# Reading a nanobody interface with a DUF7662 protein

The target is a bacterial DUF7662 domain-containing protein, or possibly a single domain of it.

Target sequence: MTGEYQALHKYLQDRFADRIVLTFGEIEDLLGFALPEAARMQPQWWGGADPPAPRSAQADAWALASRTATVNMASRSVVFERHSPLDARRAR

Starting nanobody (VHH): QVQLQESGGGLVQAGGSLRLSCAASGSVVGKNTVTWYRQAPGKQREWVATMLKSGETLYASSVEGRFTLSRDNAKNTVYLQMNSLKPEDTAVYYCNLFPRGVRYWGQGTQVTVSS

In silico complex, binder last:
Amino acid sequence: MTGEYQALHKYLQDRFADRIVLTFGEIEDLLGFALPEAARMQPQWWGGADPPAPRSAQADAWALASRTATVNMASRSVVFERHSPLDARRAR
Amino acid sequence: QVQLQESGGGLVQAGGSLRLSCAASGSVVGKNTVTWYRQAPGKQREWVATMLKSGETLYASSVEGRFTLSRDNAKNTVYLQMNSLKPEDTAVYYCNLFPRGVRYWGQGTQVTVSS
């Protein structure tokens, strides 16, 4: 994991909670720089819905920490949920 | 307006150690995330380490286990202890603050690690 979003990746990787909620401001505080305009204006910057978006520098931050990101533009926040499709869904 | 000054850089042999300081004007260190970056000639700026407001520390994989952050809120200073230095750690090191959505940089301090 490299690039400007590595700090977010390390933050998400170090946490055990299944669901982490961060506001845009909290993400910026963590990163030490402002999110790009695209992150504030375009839900697809955070990955969107199905099918999963191609990998990007920012998407690697949560995807490589085994999480999906769901943005709420009205509240300016992101939910990073733990994704465990192989373990949970296969064990049924 | 916040002013930042990095210090403590220098020339050191591989395997050696240096301690960098990031001194800020005003009482901002304990209230803001402090981030260290480095930039080698001809390369893009690289994230090194972050001290969160809570005191939690995060490190780039390339430096984890070798570099350690600490802070002294009374002196408004963050320290980066760099051990087991390698030639690839050669760069200008910058500290960064982001109070109230405004990014502040210091002038940088040169670290040179000889083989």

The target's site comprises helical residues Q6, A7, K10, Y11, D14 and E28 to L31, along with loop residues R15, G32, F33 and A34. It mixes hydrophobic side chains with charged ones, and the nanobody meets it with its framework as well as its CDR loops. Numbering is sequential along each chain and follows no antibody scheme.

Every structure and effect on binding here comes from computation, and none from experiment. Each step makes a substitution in the incumbent, the best design so far.

## Step 1: K31->G

The nanobody's K31, in CDR1, has no lasting contact with the target. With glycine, predicted binding is essentially unchanged, and the starting design remains the incumbent.

Glycine makes no steady contact either, which probably explains the indifference, although binder K53 now rests against target D29.

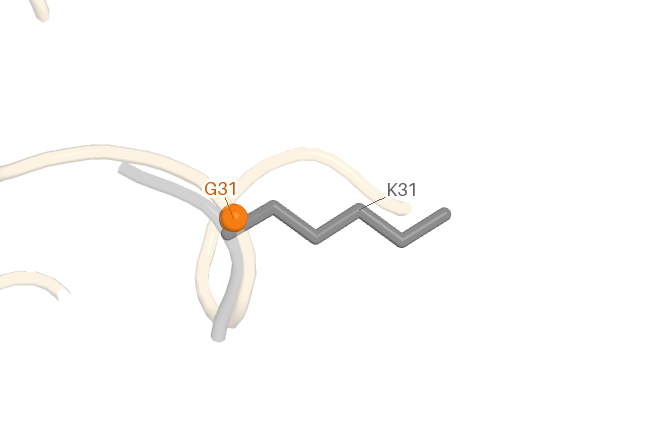
K31->G, with no target residue near enough to draw; close-ups show the old side chain in gray, the new in orange and target residues in blue. Throughout, dashed lines are the polar contacts of just the one model drawn; the text follows the consensus of the predictions, so the two can differ.

## Step 2: L52->F

In CDR2, L52 lies against target Y11 and L30. Phenylalanine here is predicted to weaken binding, so leucine stays.

The ring keeps L30 but loses Y11. Elsewhere, the backbone of binder Y59 hydrogen-bonds to target K10, and binder E64 nears the like-charged target D14. A rigid ring may fit this space less well than branched leucine.

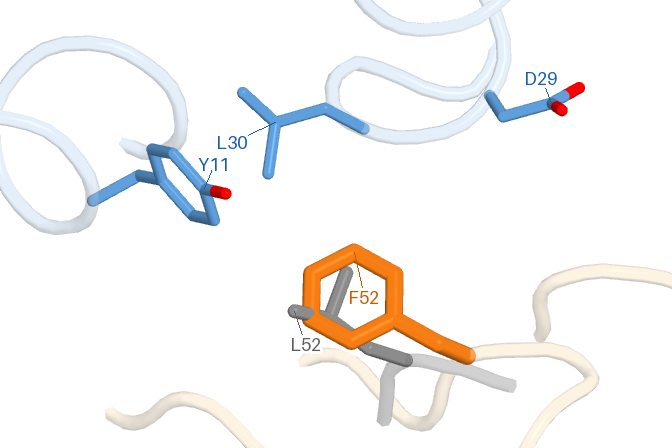
L52->F beside target Y11, D29 and L30.

## Step 3: E56->Y

E56, also in CDR2, forms a salt bridge with target R15. Tyrosine comes out behind in the prediction and is dropped.

It hydrogen-bonds to target D14, but the R15 bridge disappears, as does the one between binder K53 and target D29. The new polar contact apparently does not repay those losses.

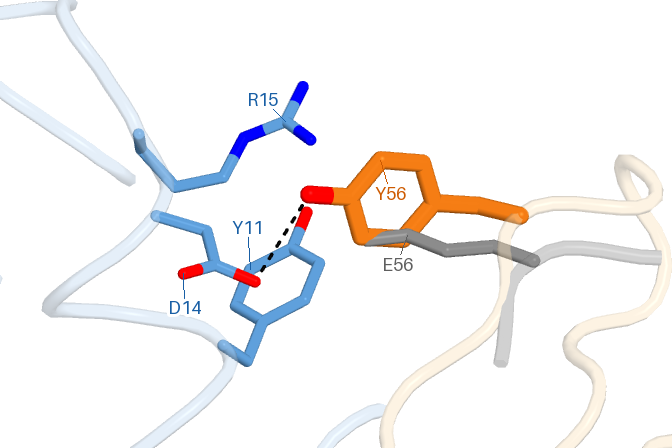
E56->Y with target Y11, D14 and R15.

## Step 4: E56->F

The same glutamate, paired with target R15, now becomes phenylalanine. Predicted affinity is higher, and this design becomes the incumbent.

F56 lies against target Y11, and binder L58 reaches target A7. The gain comes although both salt bridges are again lost, binder L52 leaves Y11, and binder E64 approaches target D14. Lacking tyrosine's hydroxyl, which needs water or a polar partner, the ring may be freer to bury itself against Y11.

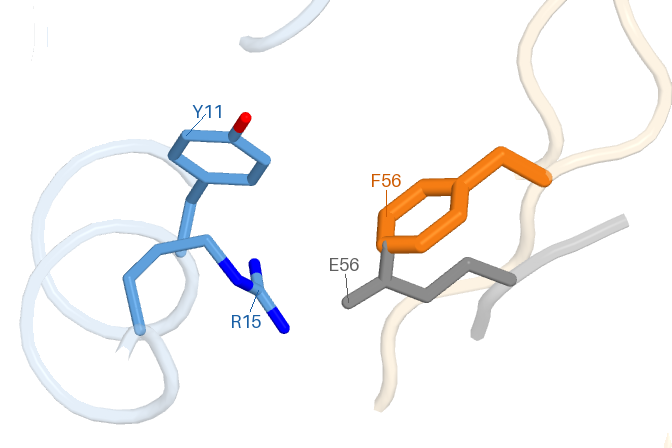
E56->F with target Y11 and R15.

## Step 5: F98->M

F98 in CDR3 covers the target loop at G32, F33 and A34. With methionine, predicted binding is greatly reduced, so F98 is retained.

Methionine reaches G32 and F33 but misses A34. A broad, flat ring probably covers this loop better than a thin, flexible chain, even though both are hydrophobic.

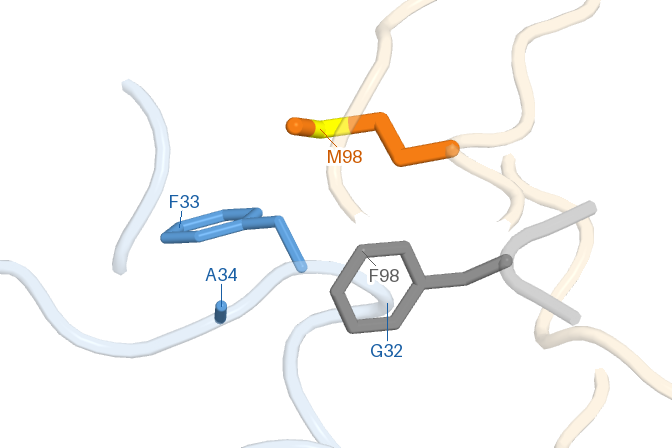
F98->M against target G32, F33 and A34.

## Step 6: L52->H

In the incumbent, L52 touches target D29 and L30. Histidine is predicted to be deleterious and is not kept.

It contacts only D29. Binder K53 regains its salt bridge to D29 and binder F56 reaches L30, while binder L58 loses target A7. A polar ring is plausibly a poor substitute for leucine beside the hydrophobic L30.

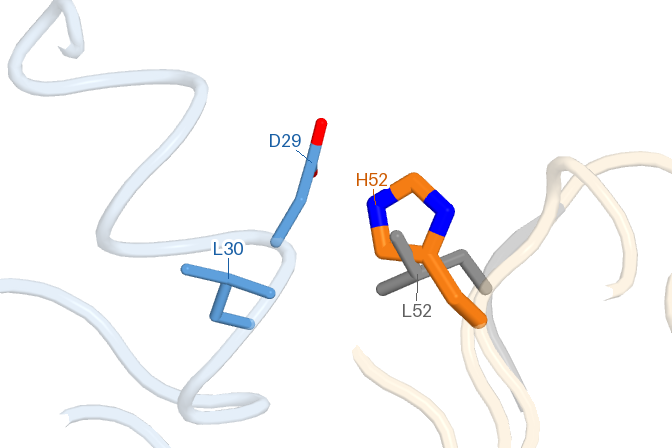
L52->H near target D29 and L30.

## Step 7: T50->M

T50 in CDR2 only grazes target A7 and L30. Methionine comes out far behind in the prediction, leaving the incumbent in place.

The longer chain makes fuller contact with both residues, so the contacts alone do not explain the loss. Crowding is one possibility: a lightly touching residue does not necessarily have room to grow.

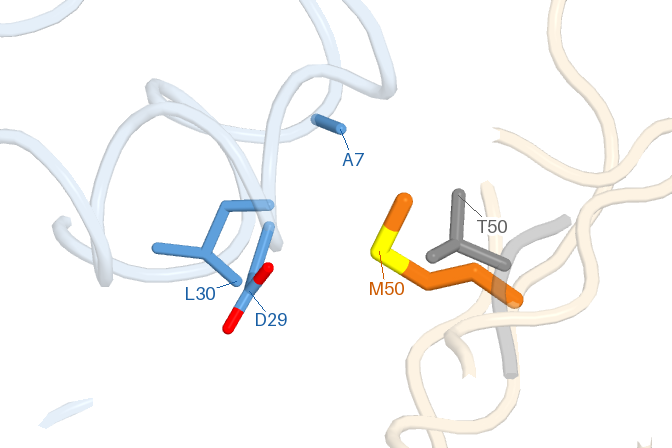
T50->M with target A7, D29 and L30.

## Step 8: T50->I

Isoleucine next replaces the same threonine, at the fringe of target A7 and L30. Predicted affinity is much lower, and T50 stays.

I50 presses against L30, while binder L58 loses A7. Isoleucine preserves threonine's branching, so this result and the methionine one suggest that small size, the hydroxyl, or both matter here.

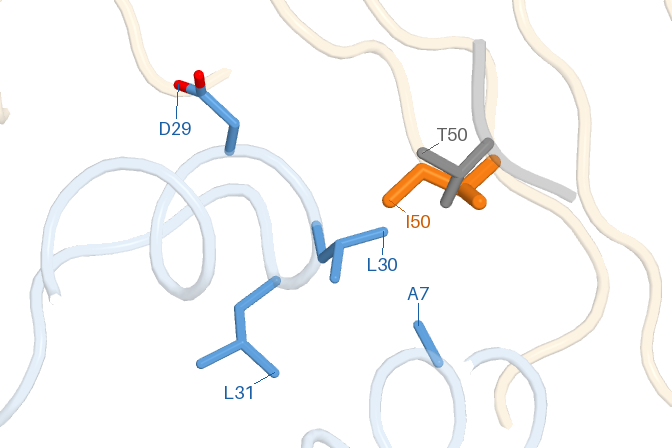
T50->I among target A7, D29, L30 and L31.

## Step 9: R103->L

R103 in CDR3 leans on target F33. Leucine is predicted to weaken binding sharply and is discarded.

It merely brushes target G32 and F33, and binder L58 loses target A7. Arginine's long chain and flat guanidinium group likely reach an aromatic surface that leucine cannot.

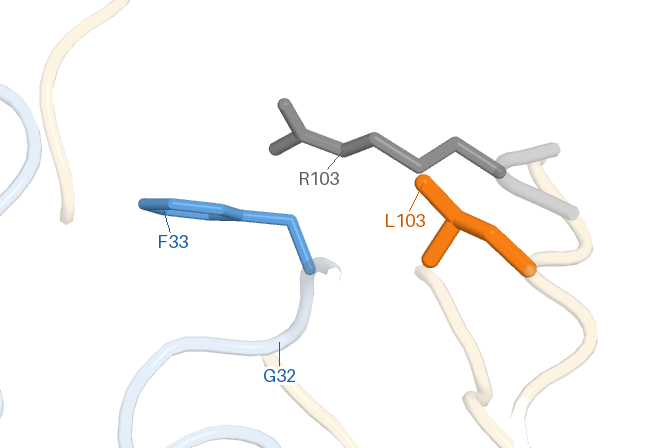
R103->L beside target G32 and F33.

## Step 10: Y59->P

Y59 in CDR2 makes only glancing contact with target K10. Proline is predicted to be neutral, and the incumbent keeps tyrosine.

The backbone of P59 hydrogen-bonds to K10. Such a bond needs no particular side chain, which may be why so different a residue is tolerated.

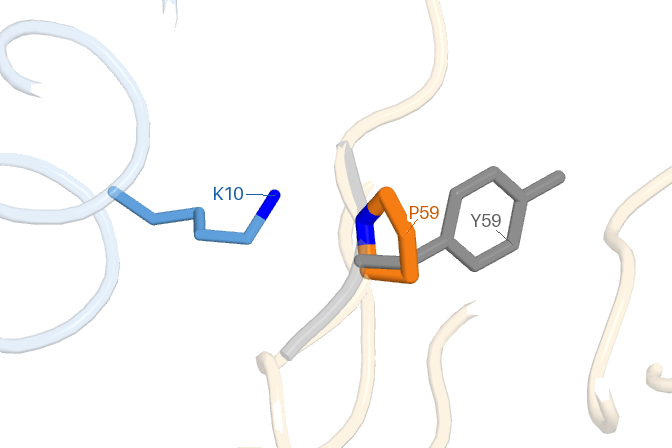
Y59->P next to target K10.

## Step 11: L58->F

L58 in CDR2 sits against target A7, K10 and Y11. Phenylalanine is predicted to strengthen binding and joins F56 in the new incumbent.

The ring retains A7 and Y11 and exchanges K10 for target L30. It thus spans both helical parts of the site, probably covering their shared hydrophobic surface more completely.

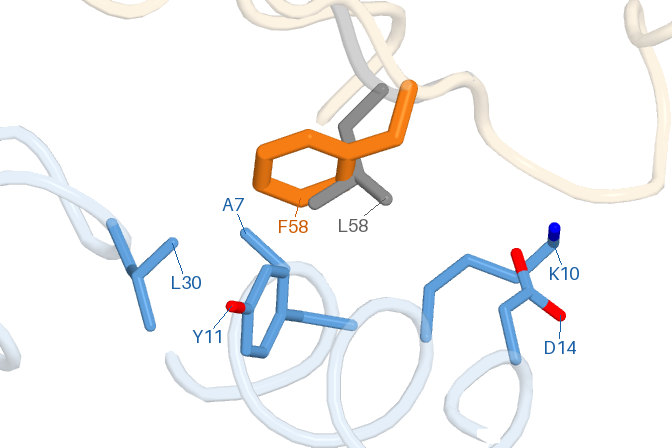
L58->F with target A7, K10, Y11, D14 and L30.

## Step 12: L52->Y

Binder L52 now rests on target L30. With tyrosine, predicted affinity is far lower, and leucine is kept.

The variant cannot be placed reliably on the target, so its contacts are unknown. Together with phenylalanine and histidine, it suggests that rings suit this position poorly.

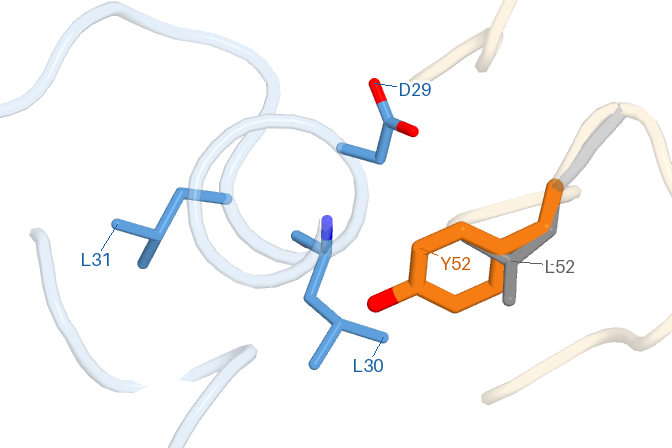
L52->Y laid onto the earlier design's pose, with target D29, L30 and L31.

## Step 13: T33->N

The nanobody's T33, in CDR1, nestles against target D29 and hydrogen-bonds to its backbone. Asparagine is predicted to be strongly deleterious and is set aside.

Both interactions survive, and binder F56 and F98 gain contact with target R15 and E28, respectively. Nothing in these contacts accounts for the drop, though the longer side chain might bond with poorer geometry.

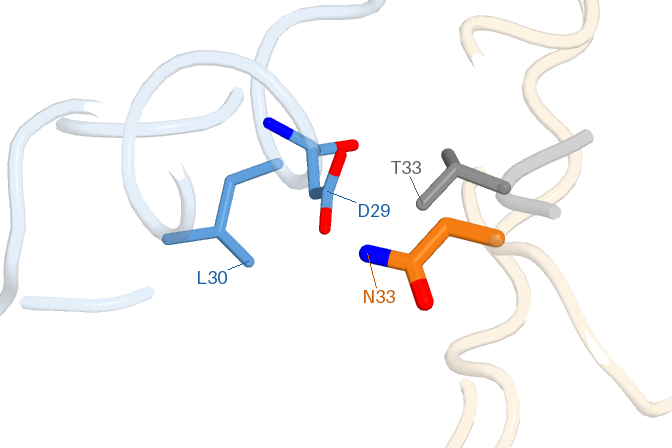
T33->N near target D29 and L30.

## Step 14: T33->S

Serine now replaces the threonine that bonds to the backbone of target D29. Predicted binding is about unchanged, so the incumbent retains T33.

S33 preserves the hydrogen bond and the close contact, and binder L52 also touches D29. A short side chain bearing a hydroxyl seems sufficient, with threonine's methyl group adding little.

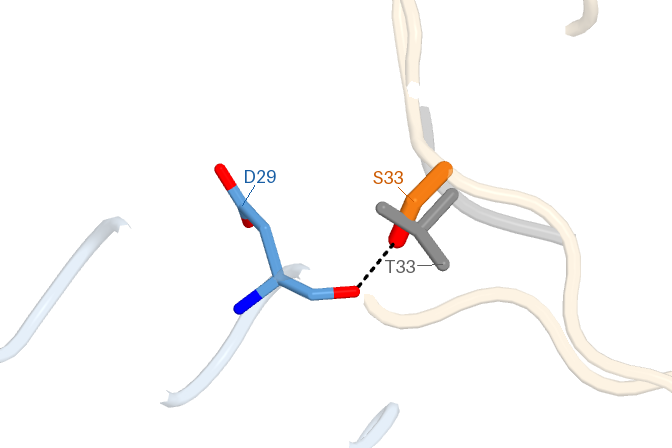
T33->S beside target D29.

## Step 15: T33->I

The same hydrogen-bonding partner of target D29 becomes isoleucine. This variant falls far behind in the prediction and is not carried forward.

No dependable model of the complex emerges. Isoleucine is bulkier than threonine and has no hydroxyl, so it presumably cannot satisfy the target backbone as threonine and serine do.

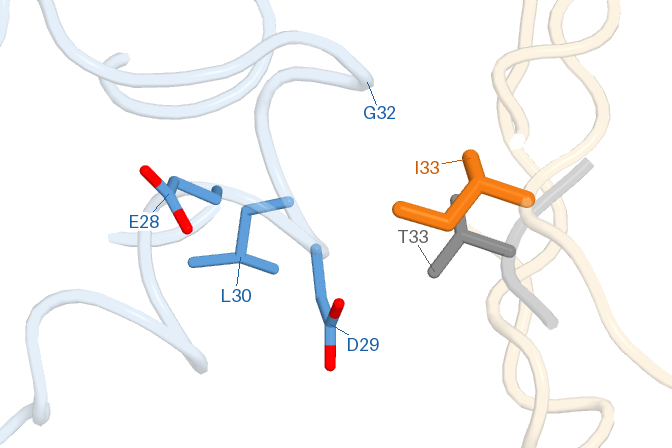
T33->I with target E28, D29, L30 and G32.

## Step 16: N96->L

N96 in CDR3 skims target G32. With leucine, predicted binding is reduced, and asparagine stays.

Leucine touches G32 just as lightly, and binder K53 recovers its salt bridge with target D29, leaving the loss unexplained. Asparagine may help shape the base of CDR3.

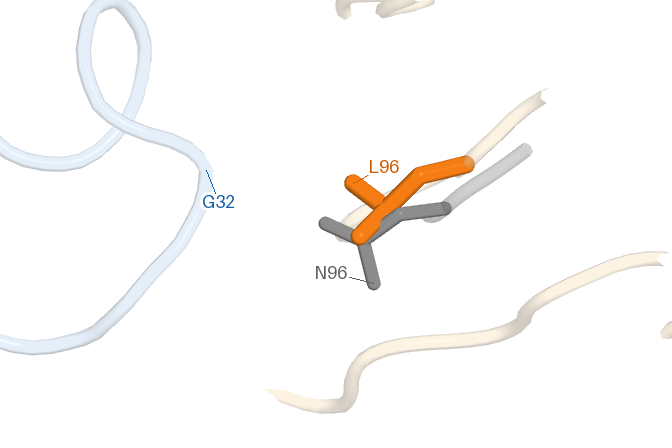
N96->L near target G32.

## Step 17: P99->V

P99 in CDR3 has no persistent contact with the target. Valine comes out ahead in the prediction and enters the incumbent.

V99 makes no steady contact either, but its neighbor F98 now also reaches target E28. Removing proline's backbone constraint may let the loop seat that ring better.

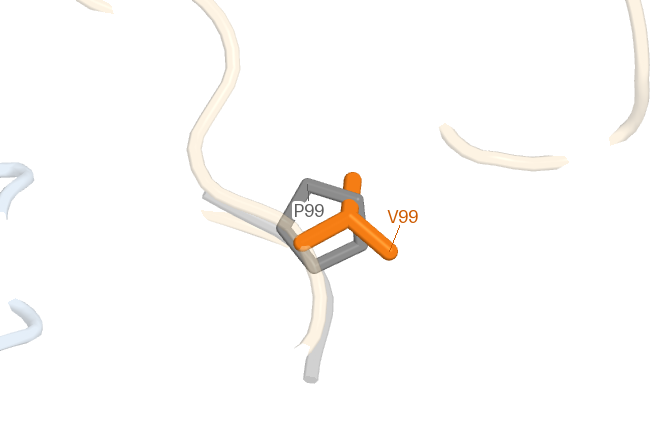
P99->V, with no target residue close enough to draw.

## The final design and what this target favors

The best design carries E56->F, L58->F and P99->V. Its predicted affinity is much higher than the starting design's, and its interface is modelled with confidence.

Final nanobody: QVQLQESGGGLVQAGGSLRLSCAASGSVVGKNTVTWYRQAPGKQREWVATMLKSGFTFYASSVEGRFTLSRDNAKNTVYLQMNSLKPEDTAVYYCNLFVRGVRYWGQGTQVTVSS

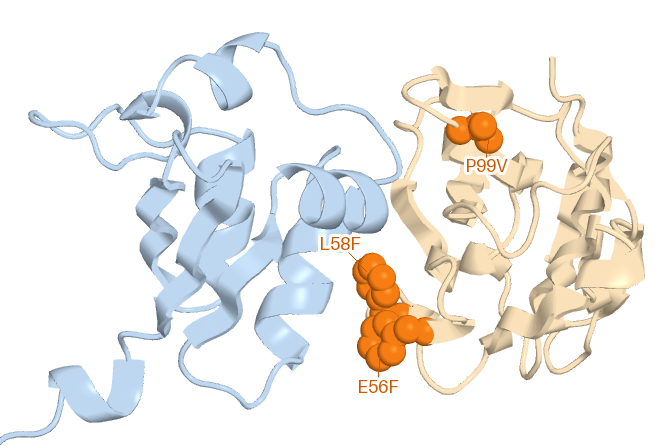
The final complex, with the target in pale blue, the binder in pale orange and side chains that differ from the start as orange spheres.

The predictions favor hydrophobic cover over target A7, Y11 and L30, supplied by phenylalanines at binder positions 56 and 58 and leucine at 52. At the target loop from G32 to A34, they favor an aromatic binder F98, with valine rather than proline beside it, and the long R103, which meets target F33 and bonds to the G32 backbone. Target D29 suits a small hydroxyl residue, threonine or serine, at binder position 33.

Framework W47 lies against target Q6, A7 and K10, and framework E64 forms a salt bridge with K10, though no substitution tests either. The backbone of binder Y59 also bonds to K10.

On the binder, the predictions disfavor rings at 52, tyrosine at 56, larger hydrophobic residues at 50, asparagine or isoleucine at 33, methionine at 98, and leucine at 96 or 103. Added hydrophobic bulk appears to help only where its shape fits.